# Fitting an antibody to a bacterial DUF1330 protein

The antibody Fv described here covers a helix and a neighbouring strand of a bacterial DUF1330 domain-containing protein, and reaches across nearby loops to a second helix. This surface mixes leucines with glutamines and positively charged side chains. Binding has not been measured, and every structure and outcome below is a computed prediction.

Target sequence: MAAYCFFDVREVTDPVKLDQYKNGVLATVQQHGGRYLLLGGQCDRVEGTWQPVTPVLIQFPSLEQAYKWYNSEAYKPLKALRLAATSGDAVFMESVPSDFVRDG

Starting antibody: VH: QVQLVQSGAEVKKPGASVKVSCKGSGYTSTNSYVHWVRQAPGQRLEWIGEIIFEDGVTYYNQKFKGRVTLTVDISASTAYMELSSLRSEDTAVYYCARQSMDEEEDEFSVVWGQGTLVTVSS VL: DVVMTQSPLSLPVTPGEPASISCRSSQSNSSPLDITQPNWYLQKPGQSPQLLIYGLSLRYSGVPDRFSGSGSGTDFTLKISRVEAEDVGVYYCMQGTVISATFGQGTKVEIK

Predicted structure:
């Protein structure tokens, strides 16, 4: 089951630290089999009250791999930079199982 | 250990389709991505698209939109690329590359197939 | 679309000497987060491409330490500290931060 790590960066409070984060994060994501699906694209709210500001979506081969990345020694100092430089939320989500079949 | 073996060379006429296979051996996990890349004679590498091996989700280069279809057969450890409405400029060597995650080492591996020459001529 | 431009396109070398290949990205105008950390590939004569460097400067498993990647912004460099005969082939930089991948033109390295 693939995993989807969604980050909504609502505010940048330290652009210098964010630049430091940006200079290292992709390598850690690639090292753990992840890849970006969304990287700050346009968000159109079609209903409800939730409005993401700067969405980031990273896909990993599994939820276990996503947490291995998130908790890795390589990502740990970058996570600290991101948390110090921004406000926002993050959720990790899991796809349906690969053998998921439903009769209509 | 792990290997990718592609199907053999193909000669096609304009307007036909071709389906190239990319069979993996030695893989113990389905947590992988398969990329397809081609190289026309004397040209740079060109990305065609990719497929997530486990769930069959695909992403395509817009240049090939509507002409390329990527699929997988998990039980056969095989990925497929089908390119339709062939033109002479589609003459190229087509490569698959399978990126897999080594869960124990915080590392990934990438293995390339040997390439499949597709020749489109009248 | 991002365009990756390599120079030189042809690089004759003498074994034992250093070599340097440049790659410049046109920069994505559509991404506010602008993360660029290219990969480098080698295609030896008659072979499939092979990964050398990923994420700007990380060597792929089994790649000798004479290969190094560096750069920032839109300007990136692959260096070979001492070229060996087995290093001949075409070198490509590639940008693939978000799913789609874009390769440079390639730099053909050959022995003088």
């Amino acid at each position: 089951m693939a995993a989807y790590c969604f980050f909504d960066v609502r505010e940048v409070t330290d652009p210098v630290k964010l630049d430091q984060y940006k200079n290292g994060v992709l390598a850690t994501v690639q090292q753990h089999g992840g890849r970006y699906l969304l990287l700050g694209g346009q968000c159109d709210r079609v209903e409800g009250t939730w409005q993401p500001v700067t969405p980031v979506l990273i896909q990993f081969p599994s939820l276990e791999q996503a947490y291995k990345w998130y908790n890795s020694e390589a990502y740990k100092p970058l996570k600290a930079l991101r948390l110090a430089a921004t406000s926002g939320d993050a959720v990790f989500m899991e796809s349906v199982p690969s053998d998921f079949v439903r009769d209509g | 250990q792990v290997q990718l073996v592609q199907s053999g060379a193909e000669v096609k006429k304009p307007g036909a389709s071709v389906k190239v296979s990319c069979k993996g051996s030695g893989y113990t996990s389905t947590n992988s991505y398969v990329h397809w890349v081609r190289q026309a004679p004397g040209q740079r590498l060109e990305w065609i698209g990719e497929i997530i091996f486990e769930d069959g989700v695909t992403y395509y280069n817009q240049k090939f939109k509507g002409r390329v279809t990527l699929t997988v057969d998990i039980s056969a450890s095989t990925a497929y690329m089908e390119l339709s409405s062939l033109r002479s400029e589609d003459t190229a060597v087509y490569y698959c590359a399978r990126q897999s995650m080594d869960e124990e080492e915080d590392e990934f591996s990438v293995v390339w197939g040997q390439g499949t020459l597709v020749t489109v001529s009248s | 679309d991002v365009v990756m431009t390599q120079s030189p396109l042809s690089l004759p070398v003498t074994p034992g000497e250093p070599a340097s290949i440049s790659c410049r990205s046109s920069q994505s105008n559509s991404s506010p987060l602008d993360i660029t950390q290219p990969n480098w590939y080698l295609q030896k004569p008659g072979q499939s491409p092979q990964l050398l460097i990923y994420g700007l400067s990380l060597r792929y498993s089994g790649v000798p330490d004479r290969f190094s990647g560096s750069g920032s912004g839109t300007d990136f460099t692959l260096k070979i500290s001492r070229v060996e005969a087995e290093d001949v082939g075409v070198y490509y930089c590639m940008q693939g931060t978000v799913i789609s991948a874009t390769f440079g033109q390639g730099t053909k390295v050959e022995i003088k």

The prefixes H: and L: mark the antibody's heavy and light chains, and residues without a prefix belong to the target. Numbering runs sequentially along each chain. Each step makes its swaps in the parent sequence, the best design so far, and only improvements are carried forward.

## Contacts along the helix and strand

Q: H:F108, in CDR-H3, rests against target Q30 and Q31. Is H:F108T positive, negative or null for predicted affinity?

A: Null, most likely. The threonine keeps only Q31, and the antibody shifts so that H:D55 replaces H:E50 in a salt bridge to R35. The ring seems dispensable.

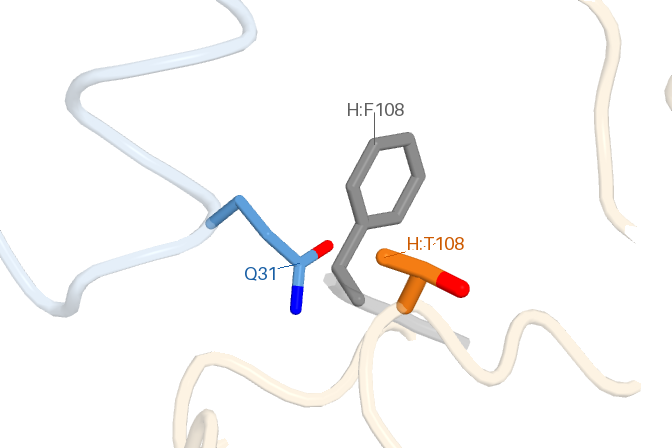
H:F108T beside Q31, with the old binder laid onto the new pose, the old side chain gray, the new one orange and target residues blue. In every panel, a dashed line is a polar contact in that particular model; the description keeps to bonds found in a majority of the models.

Q: H:Y59 touches target L37, while L:V98 lies against Y36 and L39. Is the H:Y59F/L:V98M variant a poorer binder than the parent sequence?

A: Yes, it is predicted to be far poorer, and no reliable pose emerges. The longer methionine may crowd the strand, but its effect cannot be separated from losing the tyrosine hydroxyl.

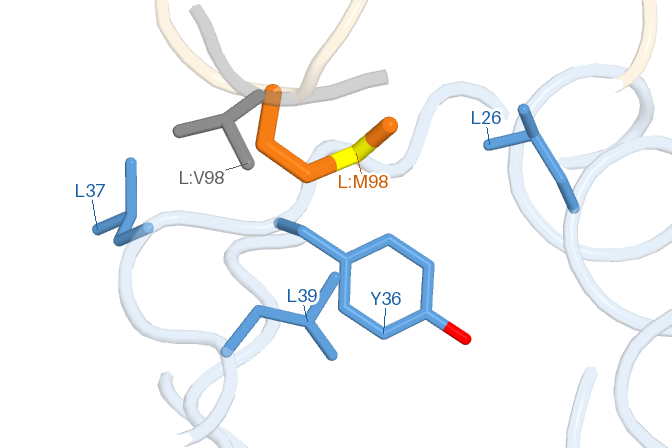
L:V98M with target L26, Y36, L37 and L39.

Q: H:M101, in CDR-H3, sits against target H32 and Q65. Would H:M101D disrupt binding?

A: Yes, modelled binding is severely disrupted, leaving the antibody's placement uncertain. A short, charged aspartate probably cannot replace methionine's packing, and is costly to shield from water.

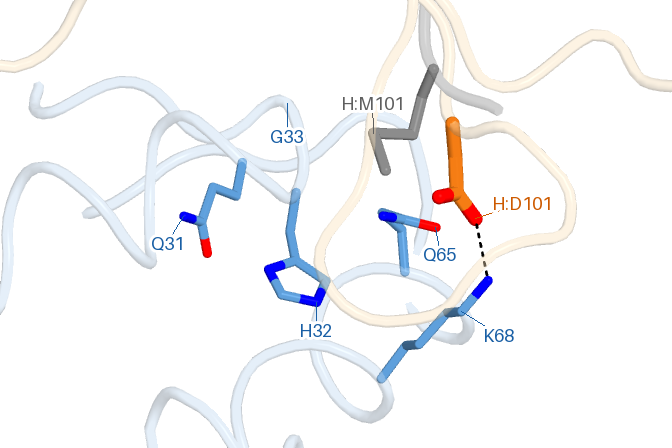
H:M101D with target Q31, H32, G33, Q65 and K68.

Q: H:Y33 hydrogen-bonds to the backbone of target G33 and leans on R35, while H:E107 has no lasting contact. Does H:Y33F/H:E107S bind less well than the parent sequence?

A: Yes, less well in the prediction, with no dependable pose. Phenylalanine lacks the hydroxyl for that hydrogen bond, a plausible cause, though removing the glutamate could also matter.

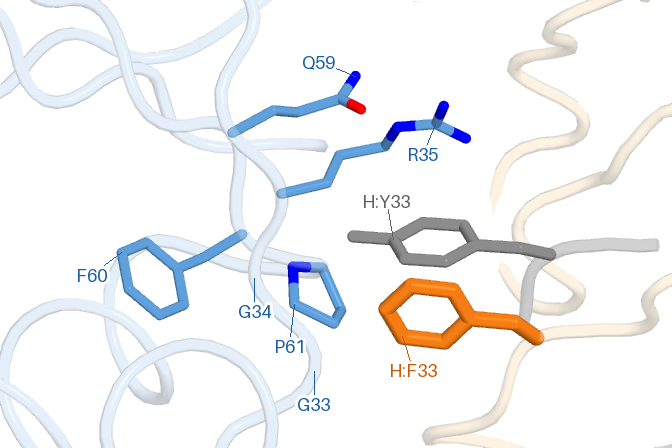
H:Y33F with target G33, G34, R35 and P61.

Q: H:D55 grazes target A2 and Y4, and L:L33 meets L39. How does H:D55K/L:L33Q rate for predicted affinity: positive, negative or null?

A: Negative, most likely. The complex is too uncertain to show new contacts. Either reversing a charge or making a hydrophobic contact polar could be responsible.

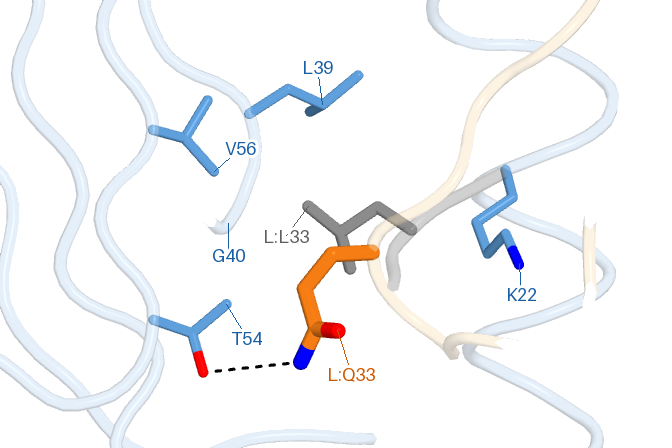
L:L33Q with target K22, L39, G40, T54 and V56.

Q: In CDR-H2, H:I52 touches target R35 and Q59, and H:Y59 touches L37. Is H:I52V/H:Y59S a poorer binder than the parent sequence?

A: No, it is modelled as equivalent. Valine retains R35, serine loses L37, and the pose shifts to pair H:D55 with R35. The ring at H:59 appears optional, which hints that L:V98M is the costly swap in the earlier pair.

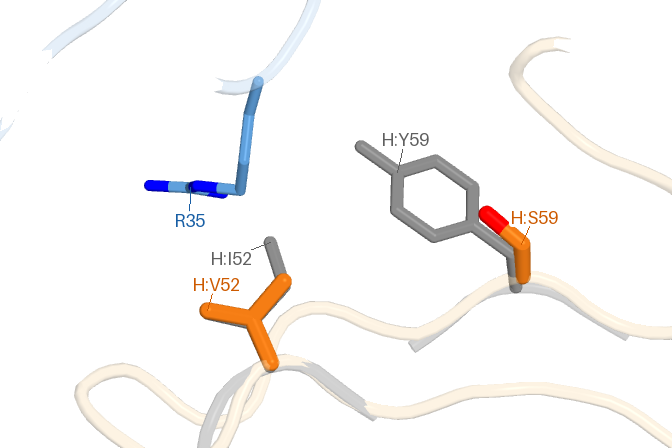
H:I52V/H:Y59S near target R35, with the old binder laid onto the new pose.

Q: L:G55, in CDR-L2, hydrogen-bonds through its backbone to target Q30. Would L:G55E disrupt binding?

A: Yes, predicted binding falls sharply, and no trustworthy pose remains. Glycine probably lets this loop approach the helix too closely to leave room for glutamate.

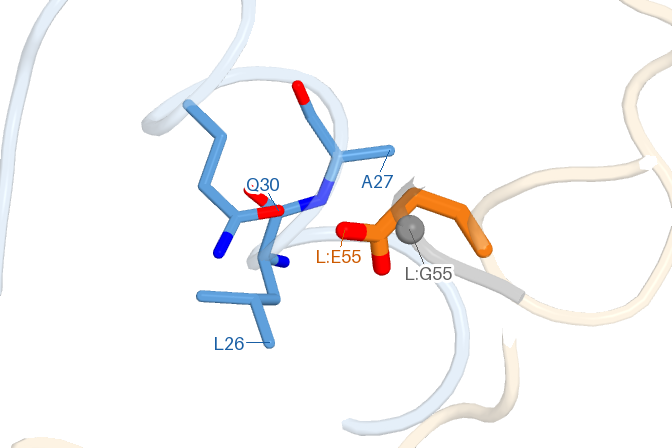
L:G55E with target L26, A27 and Q30.

## The heavy-chain loops and their light-chain neighbours

Q: H:I52 lies against target R35 and Q59. H:E103 makes a backbone hydrogen bond to K68 but sits near the like-charged E64. Does H:I52Y/H:E103D bind less well than the parent sequence?

A: No, it is predicted to bind far better, and both swaps are kept. The tyrosine rests on P61, the aspartate forms a salt bridge with K68, and H:N31 gains a hydrogen bond to Q65. Ring packing and charge pairing may both help, but this step cannot separate them.

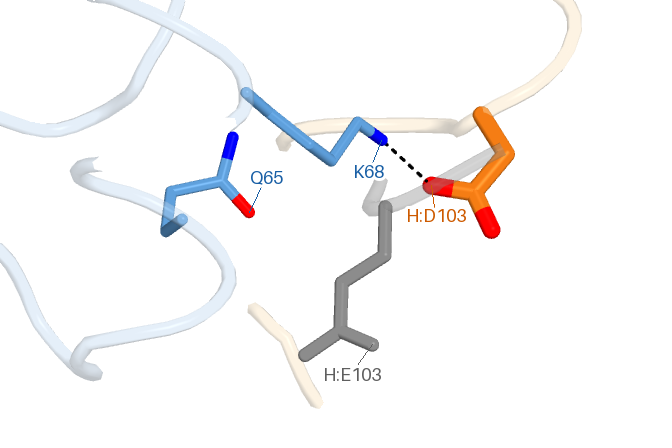
H:E103D with target Q65 and K68.

Q: L:N29, in CDR-L1, now hydrogen-bonds to the backbone of target L39. Is L:N29S positive, negative or null for computed affinity?

A: Positive, most likely, and it joins the parent sequence. Serine only brushes L39, but the L:G96 backbone gains a hydrogen bond to Q30, and L:I99 settles against R35 and L37. The smaller residue may let CDR-L3 seat better.

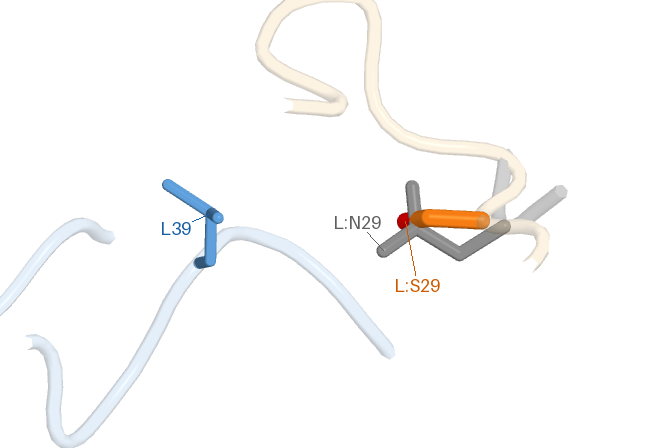
L:N29S beside target L39.

Q: H:Y33 bonds to the target's G33 backbone and presses against G33, R35 and P61. Is H:Y33E a poorer binder than the parent sequence?

A: Yes, far poorer by prediction. The antibody moves, the glutamate hydrogen-bonds to Q30, and H:Y52 leaves P61 for R35. The new polar contact apparently cannot replace the tyrosine's broad ring and hydroxyl.

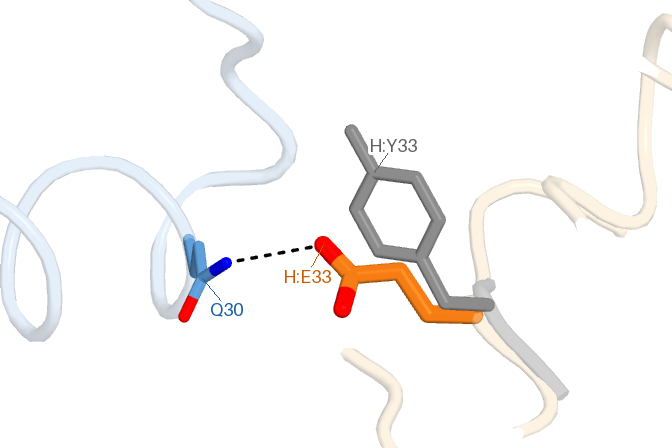
H:Y33E near target Q30, with the old binder laid onto the new pose.

Q: H:M101 touches target H32 and G33, while H:D103 pairs with K68 close to E64. Would H:M101F/H:D103E disrupt binding?

A: No, predicted binding looks undisturbed. In a shifted pose, phenylalanine spreads over Q31, H32, G33, P61 and Q65, while glutamate touches P61 and hydrogen-bonds to S62. These gains may be offset by losing the H:103 bridge to K68 and the H:Y33 bond to G33.

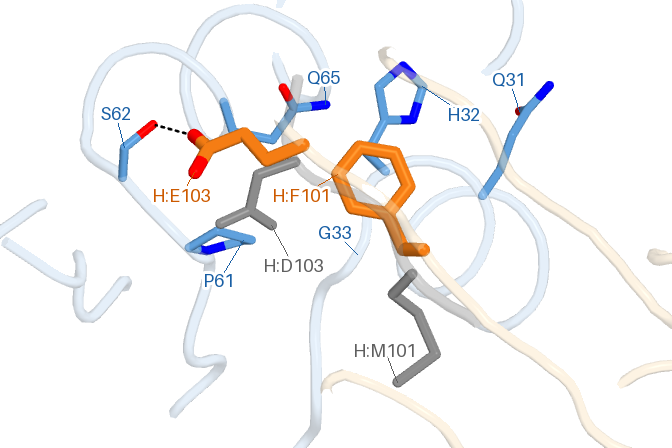
H:M101F/H:D103E near target H32, P61, S62 and Q65, with the old binder laid onto the new pose.

Q: H:D103 holds target K68, and L:L58 touches A27. Does H:D103E/L:L58Y bind less well than the parent sequence?

A: No, it is expected to bind about as well. Glutamate preserves the salt bridge and backbone bond to K68, and tyrosine covers G24 as well as A27. Either acid seems acceptable at H:103, and the parent sequence stands.

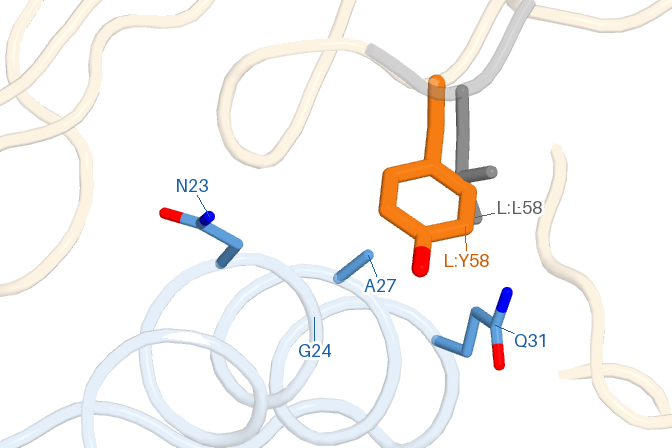
L:L58Y with target N23, G24, A27 and Q31.

## Around CDR-L1

Q: L:P32 touches target V12 and makes a backbone hydrogen bond to K22, as L:G55 does to Q30. Is L:P32V/L:G55L positive, negative or null for predicted affinity?

A: Strongly negative, most likely, with no settled pose. Leucine and glutamate differ chemically but both add bulk at L:55, suggesting a shortage of space. Losing proline's restraint on CDR-L1 may contribute too.

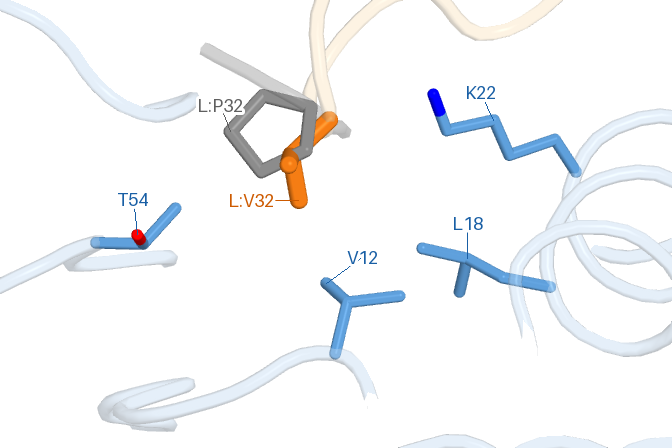
L:P32V with target V12, L18, K22 and T54.

Q: L:L33 now nestles against target V9, L18 and K22. Is L:L33F a poorer binder than the parent sequence?

A: Yes, it is computed to be much poorer. The ring reaches V9, L18 and T54, but L:S31 loses G40, L:P32 loses V12, and L:N39 loses its hydrogen bond to Q30. Fitting the larger side chain probably displaces its neighbours.

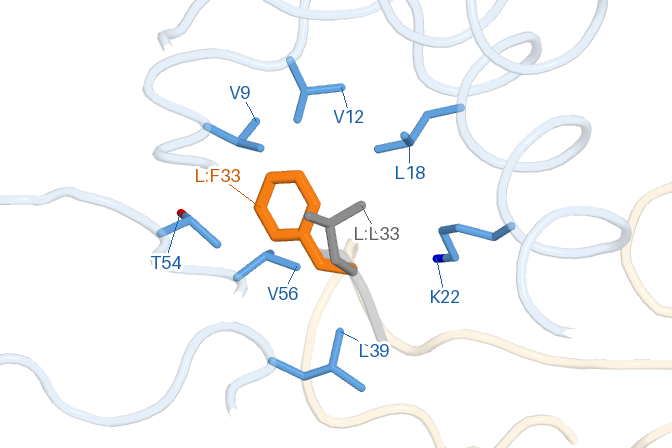
L:L33F with target V9, V12, L18, K22 and T54.

Q: H:N31 hydrogen-bonds to target Q65, and L:S31 lies against G40. Would H:N31L/L:S31M disrupt binding?

A: Yes, modelled binding is badly disrupted. Leucine finds P61 and methionine finds L39, but the pose shifts and H:Y33 lets go of G33. One or both sites may need a small polar residue more than extra hydrophobic surface.

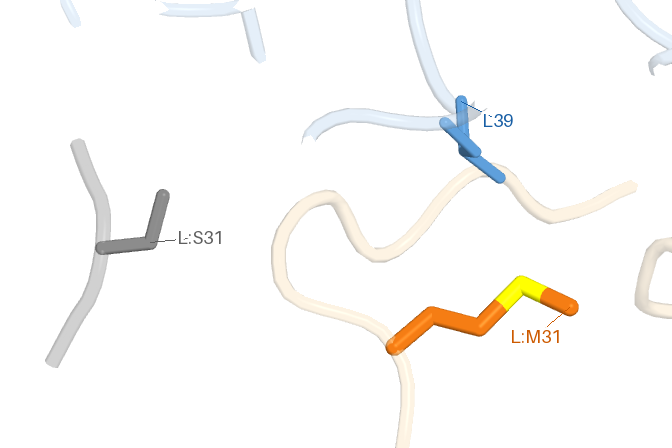
L:S31M near target L39, with the old binder laid onto the new pose.

## CDR-H3 and positions outside the contact surface

Q: H:M101 rests on target H32 and G33. Does the variant with H:M101F alone bind less well than the parent sequence?

A: No, just as well in the prediction, so methionine stays. The ring adds Q31, while H:Q99 loses its bond to the Q30 backbone and CDR-L1 gives up contacts with G40 and V12. Gains and losses plausibly cancel.

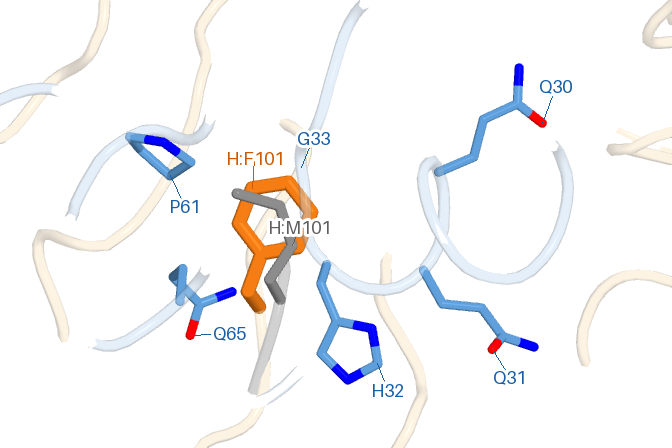
H:M101F with target Q31, H32, G33, P61 and Q65.

Q: H:T58, in CDR-H2, makes no consistent contact with the target. Is H:T58A positive, negative or null for modelled affinity?

A: Null, most likely. Alanine does not engage the target either, which probably explains the tolerance, although L:P32 slips from V12.

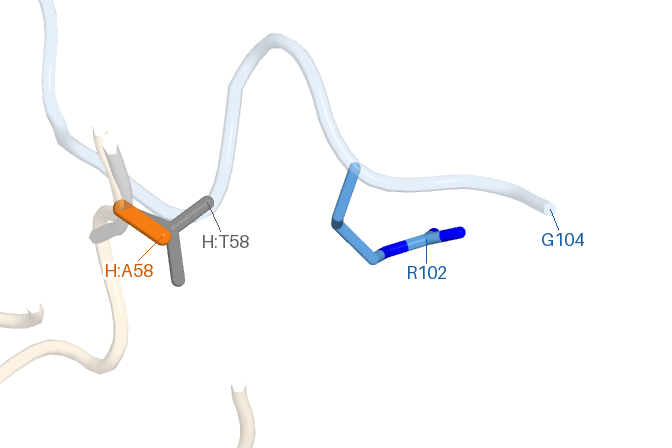
H:T58A with target R102 and G104.

Q: H:M101 meets target H32 and G33, while L:P38, in CDR-L1, has no regular target partner. Is H:M101F/L:P38D a poorer binder than the parent sequence?

A: No, it is predicted to be a better binder, and both swaps are kept. The pose shifts, phenylalanine covers Q31, H32, G33, P61 and Q65, and H:D55 pairs with R35. L:D38 stays off the target. Since H:M101F alone is neutral, L:P38D seems to matter, perhaps by reshaping its loop or by acting together with the ring. The contacts do not fully explain the gain, because similar ones appear with the neutral H:M101F/H:D103E.

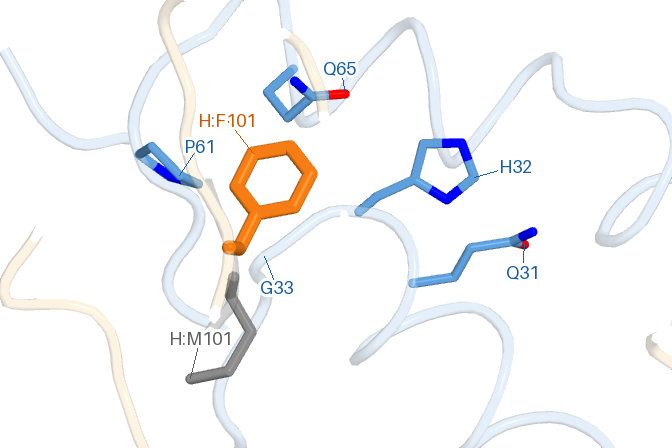
H:M101F near target Q31, H32, G33, P61 and Q65, with the old binder laid onto the new pose.

## The whole interface

The best design overall carries H:I52Y/H:M101F/H:E103D/L:N29S/L:P38D. It is predicted to bind far better than the start, with a confidently modelled interface.

Its sequence: VH: QVQLVQSGAEVKKPGASVKVSCKGSGYTSTNSYVHWVRQAPGQRLEWIGEIYFEDGVTYYNQKFKGRVTLTVDISASTAYMELSSLRSEDTAVYYCARQSFDDEEDEFSVVWGQGTLVTVSS VL: DVVMTQSPLSLPVTPGEPASISCRSSQSSSSPLDITQDNWYLQKPGQSPQLLIYGLSLRYSGVPDRFSGSGSGTDFTLKISRVEAEDVGVYYCMQGTVISATFGQGTKVEIK

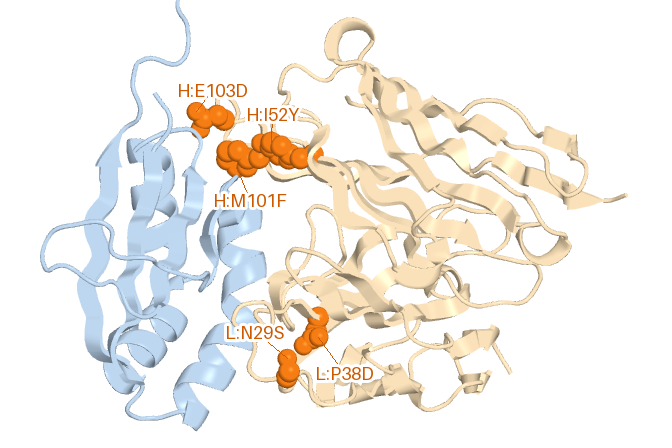
The whole final complex, with the target pale blue, the binder pale orange and side chains that differ from the start as orange spheres.

On the heavy chain, the predictions favor large, uncharged side chains over the target's Q31 to R35 stretch and P61: tyrosine at H:33, probably tyrosine at H:52, and methionine or phenylalanine at H:101. Acids complement the surrounding positive charges, with H:D55 meeting R35, H:D106 meeting K68 and L:D34 meeting K22 in the best design. Either acid appears to suit H:103.

On the light chain, they favor moderately sized aliphatic residues against target L26, Y36 and L39, supplied by L:L33, L:V98 and the unvaried L:I35. They also favor glycine at L:55, serine at L:29 and, alongside H:F101, aspartate at L:38.

The predictions argue against acids at H:33 or H:101, added bulk at L:55, and phenylalanine at L:33. Paired swaps also suggest caution with methionine at L:98 and hydrophobic replacements at H:31 and L:31. A new contact seems to pay off against this target only when the surrounding loops still sit well.